# Redesigning an antibody Fv against an SgcJ/EcaC family oxidoreductase

The target is an SgcJ/EcaC family oxidoreductase from a Deltaproteobacteria bacterium.

Target sequence: MTVEDLYAQLIDAWNRRDAEAFASLFTLDGETVGFDGSELFGQAAIRAELSRVFADHTPNKYVYKIKKVETVSVDVAIVGAHAGMRAEDQGGFDPKLHAVHRLTAVHRGPEWRIVMFQTTPAQLHGRPDLVAALTAELESASQS

Starting Fv, numbered sequentially along each chain: VH: QVQLQQSGPELVKPGASVKISCKASGYTFTDYQMSWVKQRPGEGPEWIGRILPDLGASSSTGKFKDKATLTADKSSNTAYIHLSSLTSEDSAVYFCARTDEYLSFDYWGQGTTLTVSS VL: DIQMTQSPASLSASVGEAVTITCRLSENISDELAWYQQKQGKSPQLLVYRTDNLEEGVPSRFSGSGSGTQFSLKINSLQPEDFGTYYCQHANKDNWTFGGGTKLEIK

Structure prediction before any mutation:
């Protein structure tokens, strides 16, 4: 499993609303920062919170494009991606939900595991050309 | 049971090269990193570097970057260290050590004594 | 470079006594500090990982503690088989370092 596959599995787990699969991709002490700035510390906390979110809500599904993979060391990598959410299968993207993802992973056991998943809202305020470009990129990614 | 079996002692002349093997058994070889450690008589251990057999990637400290080359053969579950341009300063016991997910060395080979003598 | 100072360099103690070995680092580190015991002519053996976690099979008379720049290994009620040399080890980035060692002799 590559680190790109790890990122794809994380997004797939979100899109299937599978809190157990999502949380299991983290190290035991792994952390995440959500779109709203909320912080979760540890795999167990991630599992518990996502279970609650998916029980109470039906979040929109992510579409993504991996932009970069940086190998920081032989067993540490960072995946950078652009992501957005569709309102429905054939709906448009909501630009207010565009995000930049950074996923930091380690390979210290059988597979890559997430130590940090950071979501940063891609507001790009005052830059409607950049918002439009990001929307077009995600539309293209969703056609595959 | 986990076992790391190293190749036997080496006696070599200065300027030569040597390859030391570490055969792993009792666990899935590609699930763990493998480190190499040097220890001269009367001294503490010194970390040389590591290899990730699953990825085929390795790294070593700057001191050993031009001295040691780390490889692994997944088909034989064997890690190797190749030491080149040997001098008397390279005389030591060399260990392989399994590196766990906490970056500790939980299982060690028996050690391979290298003697560089003219 | 992170420097590690292990103290004492040598120690003599009687069976049944408690001893403490200290490892100091020049900088704050994560909790990824380990302790090893090495008998003469043998490979090191892991005792403690991540500061205070005992490796399976290690007697409960061993314990680790510490944070930041100072870490300790304590041996309660020394046994004859505890003689040997003890090392701390830190793994962070490209600076994987062992301490200088503590030689423990049983009176």
């Amino acid at each position: 499993m590559t680190v790109e596959d790890l990122y794809a599995q994380l997004i797939d787990a979100w899109n299937r609303r599978d809190a157990e699969a999502f949380a299991s991709l983290f190290t035991l002490d792994g952390e995440t920062v959500g779109f709203d700035g909320s912080e979760l510390f540890g795999q167990a906390a991630i599992r518990a919170e996502l279970s609650r979110v998916f029980a109470d809500h039906t979040p929109n599904k992510y579409v993504y494009k991996i932009k970069k993979v940086e190998t920081v060391s032989v067993d540490v990598a960072i995946v950078g991606a652009h992501a957005g959410m569709r309102a429905e299968d054939q709906g448009g993207f909501d630009p207010k939900l565009h995000a930049v993802h950074r996923l930091t992973a380690v390979h210290r056991g059988p597979e890559w595991r997430i130590v940090m998943f950071q979501t940063t809202p891609a507001q790009l305020h005052g830059r409607p050309d950049l918002v439009a470009a990001l929307t077009a990129e995600l539309e293209s990614a969703s056609q595959s | 049971q986990v076992q790391l079996q190293q190749s036997g002692p080496e006696l070599v002349k200065p300027g030569a090269s040597v390859k030391i093997s570490c055969k792993a058994s009792g666990y899935t070889f590609t699930d763990y990193q493998m480190s190499w450690v040097k220890q001269r008589p009367g001294e503490g251990p010194e970390w040389i570097g590591r290899i990730l057999p699953d990825l085929g990637a390795s790294s070593s400290t700057g001191k050993f970057k031009d001295k040691a080359t780390l490889t692994a053969d997944k088909s034989s579950n064997t890690a190797y260290i190749h030491l080149s341009s040997l001098t008397s300063e390279d005389s030591a016991v060399y260990f392989c050590a399994r590196t766990d997910e906490y970056l500790s060395f939980d299982y060690w080979g028996q050690g391979t004594t290298l003697t560089v003598s003219s | 470079d992170i420097q590690m100072t292990q103290s004492p360099a040598s120690l003599s103690a009687s069976v049944g006594e408690a001893v403490t070995i200290t490892c100091r680092l020049s900088e704050n580190i994560s909790d990824e500090l380990a302790w090893y015991q090495q008998k003469q002519g043998k490979s090191p053996q892991l005792l403690v990982y991540r500061t205070d976690n005992l490796e399976e099979g290690v007697p409960s008379r061993f314990s680790g503690s510490g944070s930041g720049t100072q870490f300790s290994l304590k041996i309660n009620s020394l046994q004859p088989e505890d003689f040997g040399t003890y090392y701390c080890q830190h793994a962070n980035k490209d600076n994987w370092t062992f301490g200088g060692g503590t030689k423990l002799e049983i009176k």

All complexes here are computer models, and all binding outcomes are predictions, not measurements.

## Heavy D31R+R50H

Q: Heavy D31 rests on target P110, while heavy R50 lies against target V74 and forms a salt bridge with D75. How does D31R+R50H compare with the starting baseline?

A: Predicted affinity is far lower, and no reliable pose emerges. Histidine is shorter than arginine and mostly neutral, so it probably loses the salt bridge, though the charge reversal at 31 may also matter.

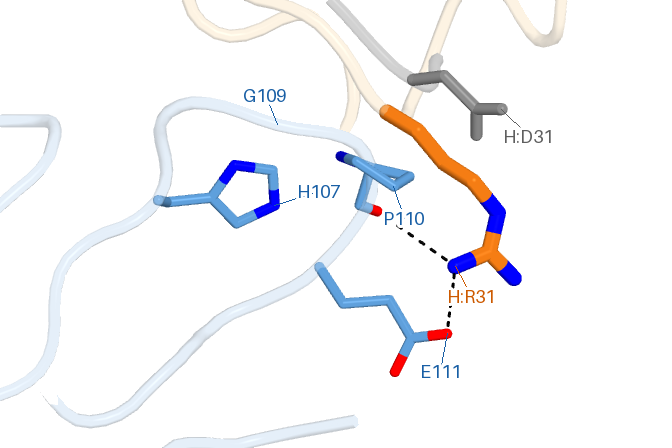
Heavy D31R near target H107, G109, P110 and E111, with the old side chain gray, the new one orange and the target blue. The close-ups each come from a single predicted structure, whose polar contacts are dashed; the text counts only contacts that most of the models share.

## Heavy L55K+D100N

Q: Heavy L55 packs against target H107 and W112, and heavy D100 grazes target R108. What does L55K+D100N do?

A: The modelled interaction gets much weaker, and the pose is uncertain. Lysine may suit the aromatic patch poorly, and asparagine removes a negative charge near R108.

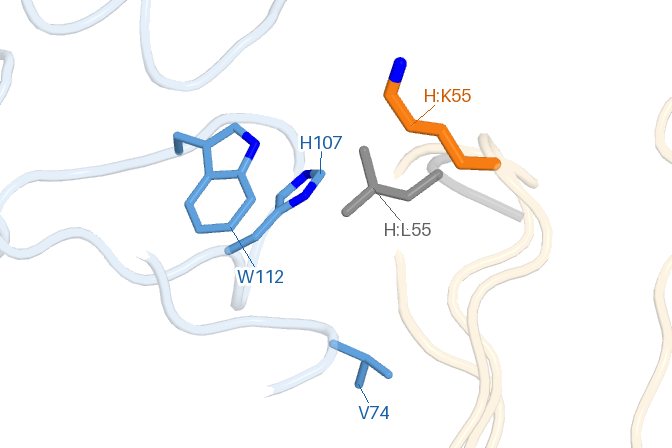
Heavy L55K beside target V74, H107 and W112.

## Heavy R50V+D54A

Q: Heavy R50 pairs with target D75, and heavy D54 hydrogen-bonds to target H107. What follows from R50V+D54A?

A: This design is expected to be a far weaker binder, with no dependable placement. Neither new side chain can make those polar bonds, a plausible cause.

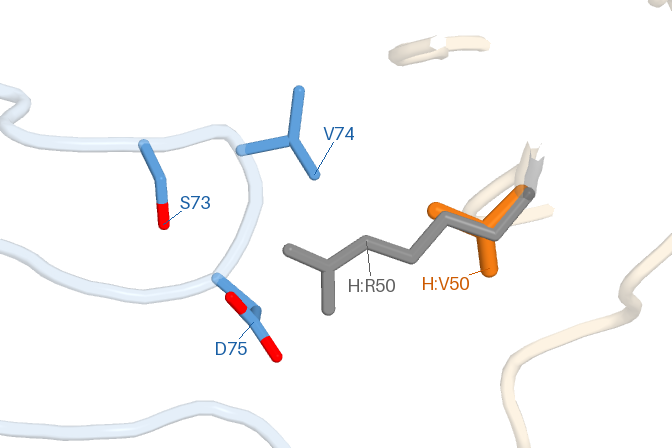
Heavy R50V near target S73, V74 and D75, laid onto the baseline pose.

## Heavy L52F+L103T

Q: Heavy L52 sits on target V74 and D75, and heavy L103 on target R108. How does L52F+L103T fare?

A: The pair is expected to hurt badly, and the complex cannot be modelled with confidence. Phenylalanine may crowd its site, or threonine may cover R108 poorly.

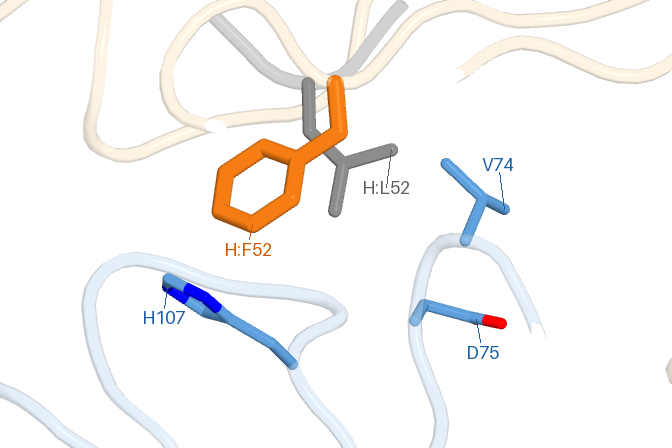
Heavy L52F beside target V74, D75 and H107.

## Heavy A57I

Q: Heavy A57 touches target V74. What happens when it becomes isoleucine?

A: Predicted affinity is much lower, with no trustworthy pose. This replacement acts alone, suggesting too little room for a bulky, branched side chain, even a hydrophobic one.

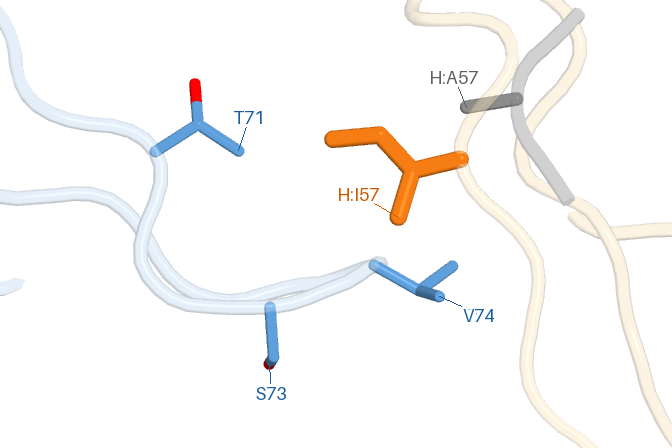
Heavy A57I near target T71, S73 and V74.

## Heavy D31Y+D54I

Q: Heavy D31 contacts target P110, and heavy D54 bonds to target H107. What is the effect of D31Y+D54I?

A: The modelled interaction gets far weaker and lacks a settled pose. Tyrosine can stack on proline in principle, but its bulk, or isoleucine's inability to hydrogen-bond, may outweigh that.

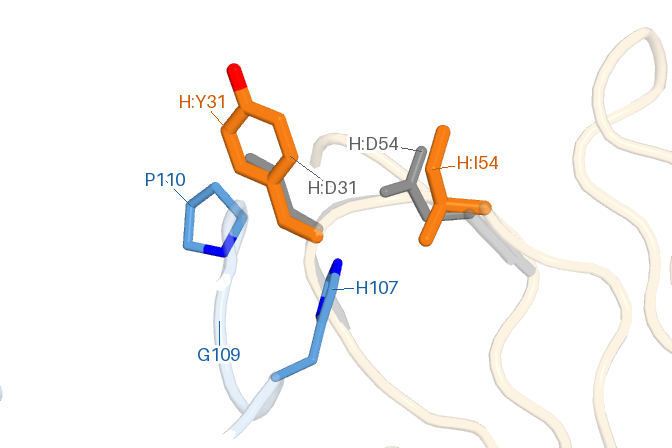
Heavy D31Y+D54I near target H107, G109 and P110, overlaid on the baseline pose.

## Heavy R50G+L103F

Q: Heavy R50 engages target V74 and D75, and heavy L103 leans on target R108. Where does R50G+L103F lead?

A: A much weaker binder is expected, and its placement is unresolved. Glycine gives up the salt bridge, which could mask anything phenylalanine offers R108.

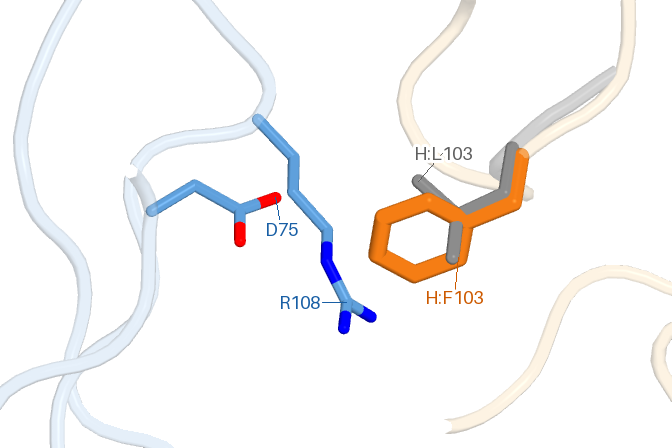
Heavy L103F near target D75 and R108, laid onto the baseline pose.

## Heavy S59D

Q: Heavy S59 lies against target V74. What does aspartate do here?

A: Predicted affinity is higher, and S59D enters the baseline. Heavy D59 still touches V74, and light K93 reaches target V72, while heavy R50 leaves V74 and heavy L55 leaves target W112. These contacts do not clearly explain the gain.

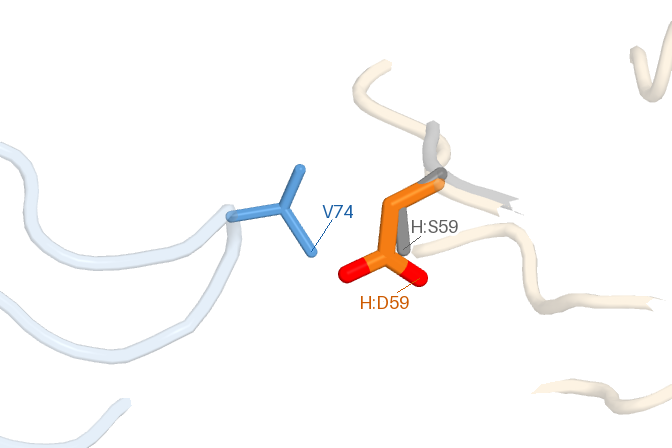
Heavy S59D beside target V74.

## Heavy D54E+D59S

Q: Heavy D54 bonds to target H107, and heavy D59 rests on target V74. How does D54E+D59S compare?

A: It is expected to hurt greatly. Heavy E54 only brushes target M1 and H107, and heavy S59 hardly reaches V74. Light R50 also loses its salt bridge with target D29. In this pose, the longer acid seems to lack a good partner.

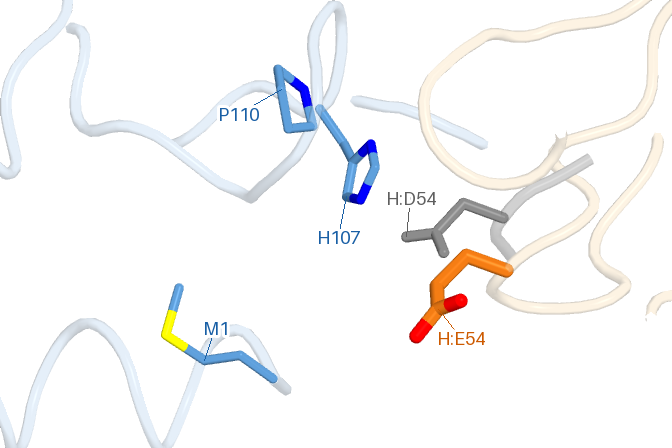
Heavy D54E near target M1, H107 and P110.

## Heavy Q33R+L55Y

Q: Heavy Q33 hydrogen-bonds to target D75 and the H107 backbone, and heavy L55 packs against H107. What comes of Q33R+L55Y?

A: Predicted affinity is far lower, with no credible pose. Arginine could complement D75 in charge, but both replacements add bulk that may not fit.

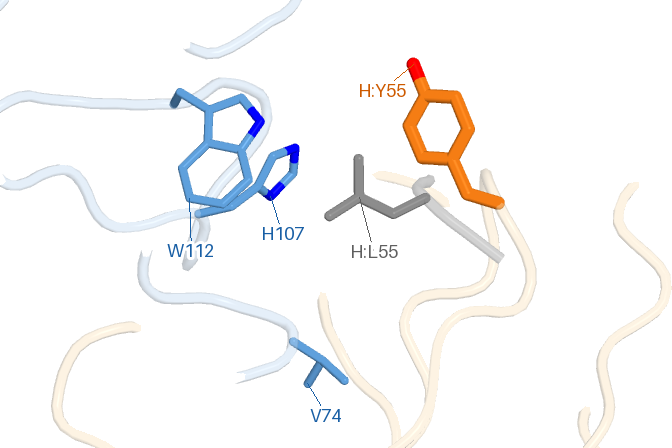
Heavy L55Y near target V74, H107 and W112, overlaid on the baseline pose.

## Heavy Y32W+D54E

Q: Heavy Y32 has no steady target contact, while heavy D54 bonds to and packs against target H107. What does Y32W+D54E change?

A: The modelled interaction gets weaker. Heavy W32 reaches target G109 and P110, and heavy E54 keeps the H107 bond. However, heavy L55 loses H107 and light K93 loses target V72, so the new packing may come at a cost elsewhere.

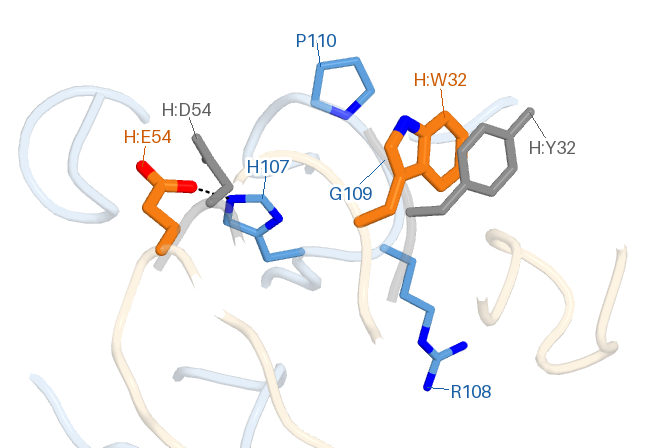
Heavy Y32W+D54E beside target H107, R108, G109 and P110.

## Heavy D54E+L103H

Q: Heavy D54 bonds to target H107, and heavy L103 packs against target R108. What about D54E+L103H?

A: This design is expected to be a far stronger binder and becomes the baseline. The pose shifts: heavy E54 now packs against target T2 and W112 and hydrogen-bonds to W112 and the V3 backbone. Heavy D31 gains bonds to the target M1 backbone and H107, while heavy H103 only skims target D75 and R108.

Glutamate's extra reach probably suits the new pose. Since D54E also appears in two designs predicted to be weaker, the credit belongs to the combination.

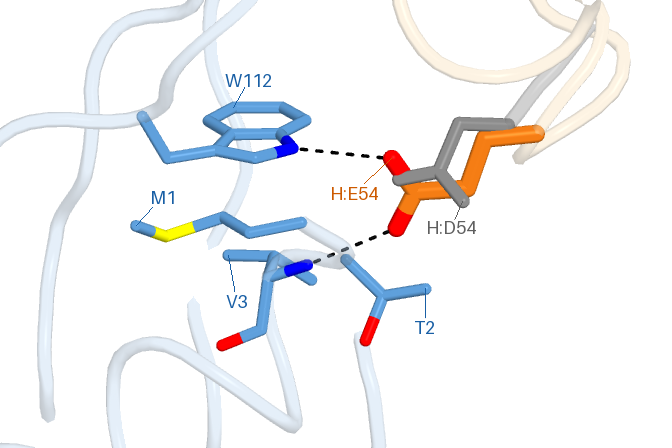
Heavy D54E near target M1, T2, V3 and W112, with the old binder laid onto the new pose.

## Heavy Q33W+E54D

Q: Heavy Q33 now touches target V74 and bonds to D75 and H107, while heavy E54 engages target T2, V3 and W112. How does Q33W+E54D do?

A: The modelled interaction gets much weaker, leaving the pose in doubt. Tryptophan may disrupt glutamine's bonds, and aspartate may fall short of V3 and W112.

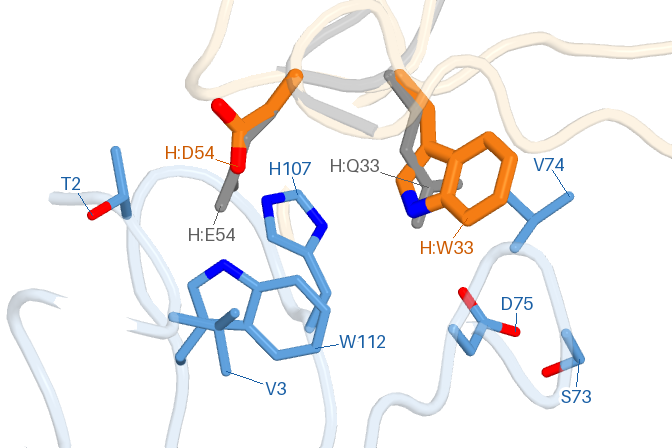
Heavy Q33W+E54D near target T2, V3, S73, V74, D75, H107 and W112, laid onto the baseline pose.

## Heavy R50Y + light E32D

Q: Heavy R50 forms a salt bridge with target D75, as light E32 does with target R108. What if they become tyrosine and aspartate, respectively?

A: Predicted affinity is much lower, and no convincing complex forms. Tyrosine lacks the positive charge and aspartate has less reach, so both bridges may suffer.

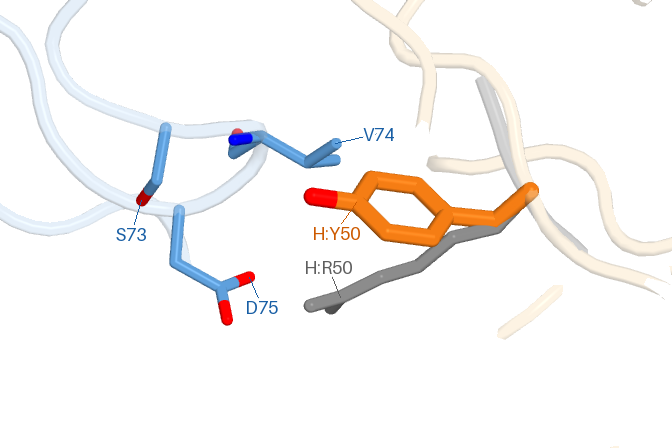
Heavy R50Y near target S73, V74 and D75, overlaid on the baseline pose.

## Heavy D31L+R50L

Q: Heavy D31 bonds to the target M1 backbone and touches P110, and heavy R50 pairs with target D75. What results from D31L+R50L?

A: The pair is expected to hurt severely, with no reliable pose. Leucine can supply packing but neither polar side-chain interaction, which likely explains the loss.

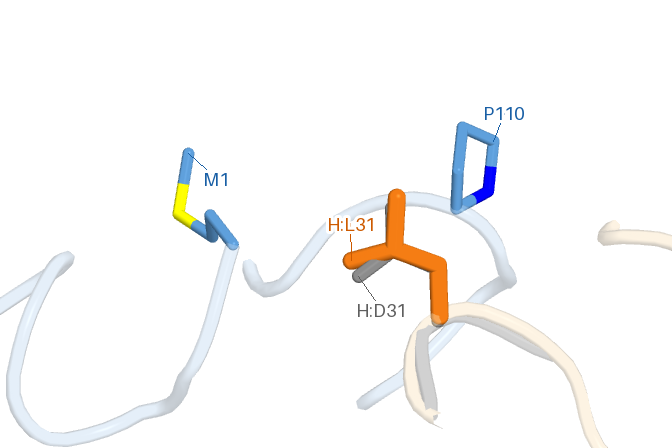
Heavy D31L near target M1 and P110, laid onto the baseline pose.

## Heavy D59S+T99V

Q: Heavy D59 rests on target V74, and heavy T99 makes no lasting target contact. How does D59S+T99V fare?

A: The pair is expected to help and is carried into the baseline. Heavy S59 scarcely touches V74, and heavy V99 still has no steady contact. Heavy A57 moves from V74 to target T71, and heavy H103 settles against target R108. Valine may act indirectly on its loop, but neither replacement is isolated here.

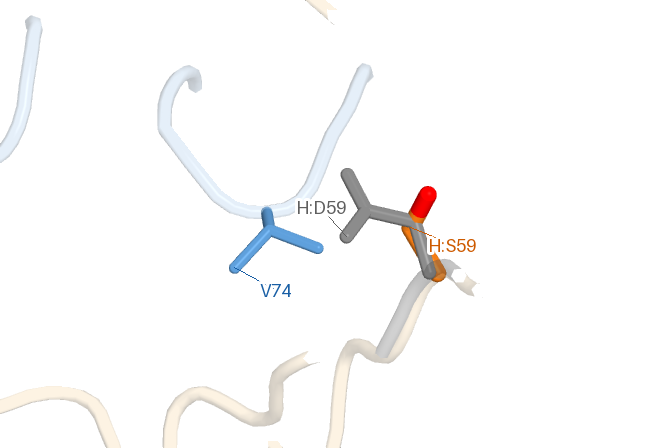
Heavy D59S beside target V74.

## Heavy E54G+H103N

Q: Heavy E54 engages target T2, V3 and W112, and heavy H103 packs against target R108. What does E54G+H103N do?

A: Predicted affinity is lower. Heavy G54 makes no steady contact, heavy N103 only grazes R108, and heavy Q33 loses its bond to target D75. The smaller residues apparently leave both patches less well covered.

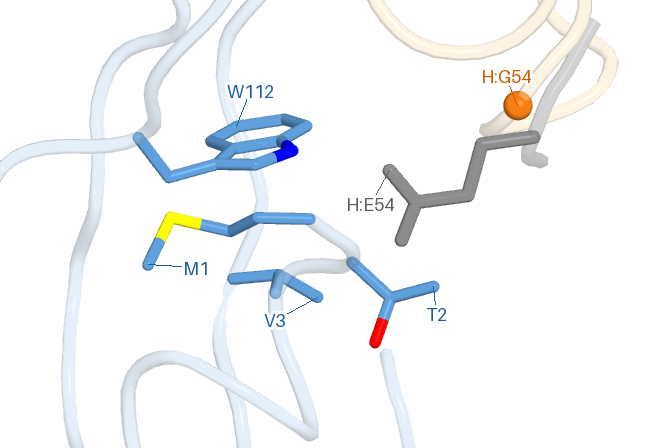
Heavy E54G near target M1, T2, V3 and W112.

## The final design

The best design comes from the D59S+T99V step. With serine restored at 59, it differs from the start by heavy D54E+T99V+L103H. It is expected to be a far stronger binder, and its interface is modelled with confidence.

Final sequence: VH: QVQLQQSGPELVKPGASVKISCKASGYTFTDYQMSWVKQRPGEGPEWIGRILPELGASSSTGKFKDKATLTADKSSNTAYIHLSSLTSEDSAVYFCARVDEYHSFDYWGQGTTLTVSS VL: DIQMTQSPASLSASVGEAVTITCRLSENISDELAWYQQKQGKSPQLLVYRTDNLEEGVPSRFSGSGSGTQFSLKINSLQPEDFGTYYCQHANKDNWTFGGGTKLEIK

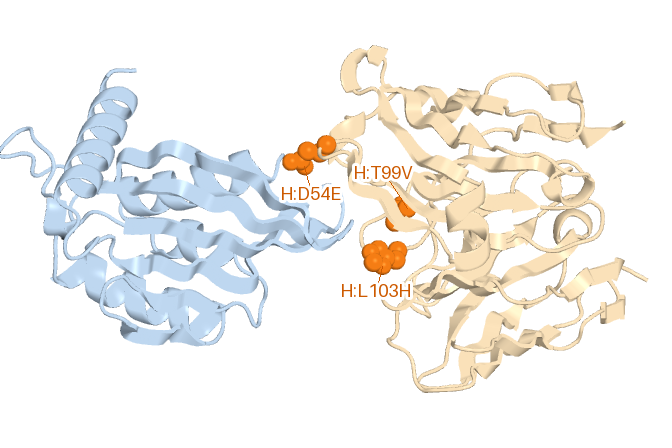
The final complex, with the target pale blue, the binder pale orange and the side chains that differ from the start as orange spheres.

## What this target wants

The predictions favor complementary charges: heavy R50 for target D75 and light E32 for target R108. They also favor polar side chains at heavy 31 and 33, with aspartate bonding to the target M1 backbone and glutamine to D75 and H107. Glutamate at heavy 54 reaches target V3 and W112, but it is favored only in designs that also carry heavy H103, which ends up against R108.

Modest hydrophobic residues complete the modelled interface. Heavy L52 and L55 cover target H107, W112 and V69, and heavy A57 fits against T71. Nearby, heavy Y32 lies on target G109 and P110, and heavy E101 holds R108 and G109 through its backbone. The preference at heavy 59 appears to depend on context.

The predictions argue against isoleucine at heavy 57, replacing heavy R50, and adding bulk at heavy 31, 33, 52 or 55. Only the first of these warnings rests on a single replacement, so the others are less certain.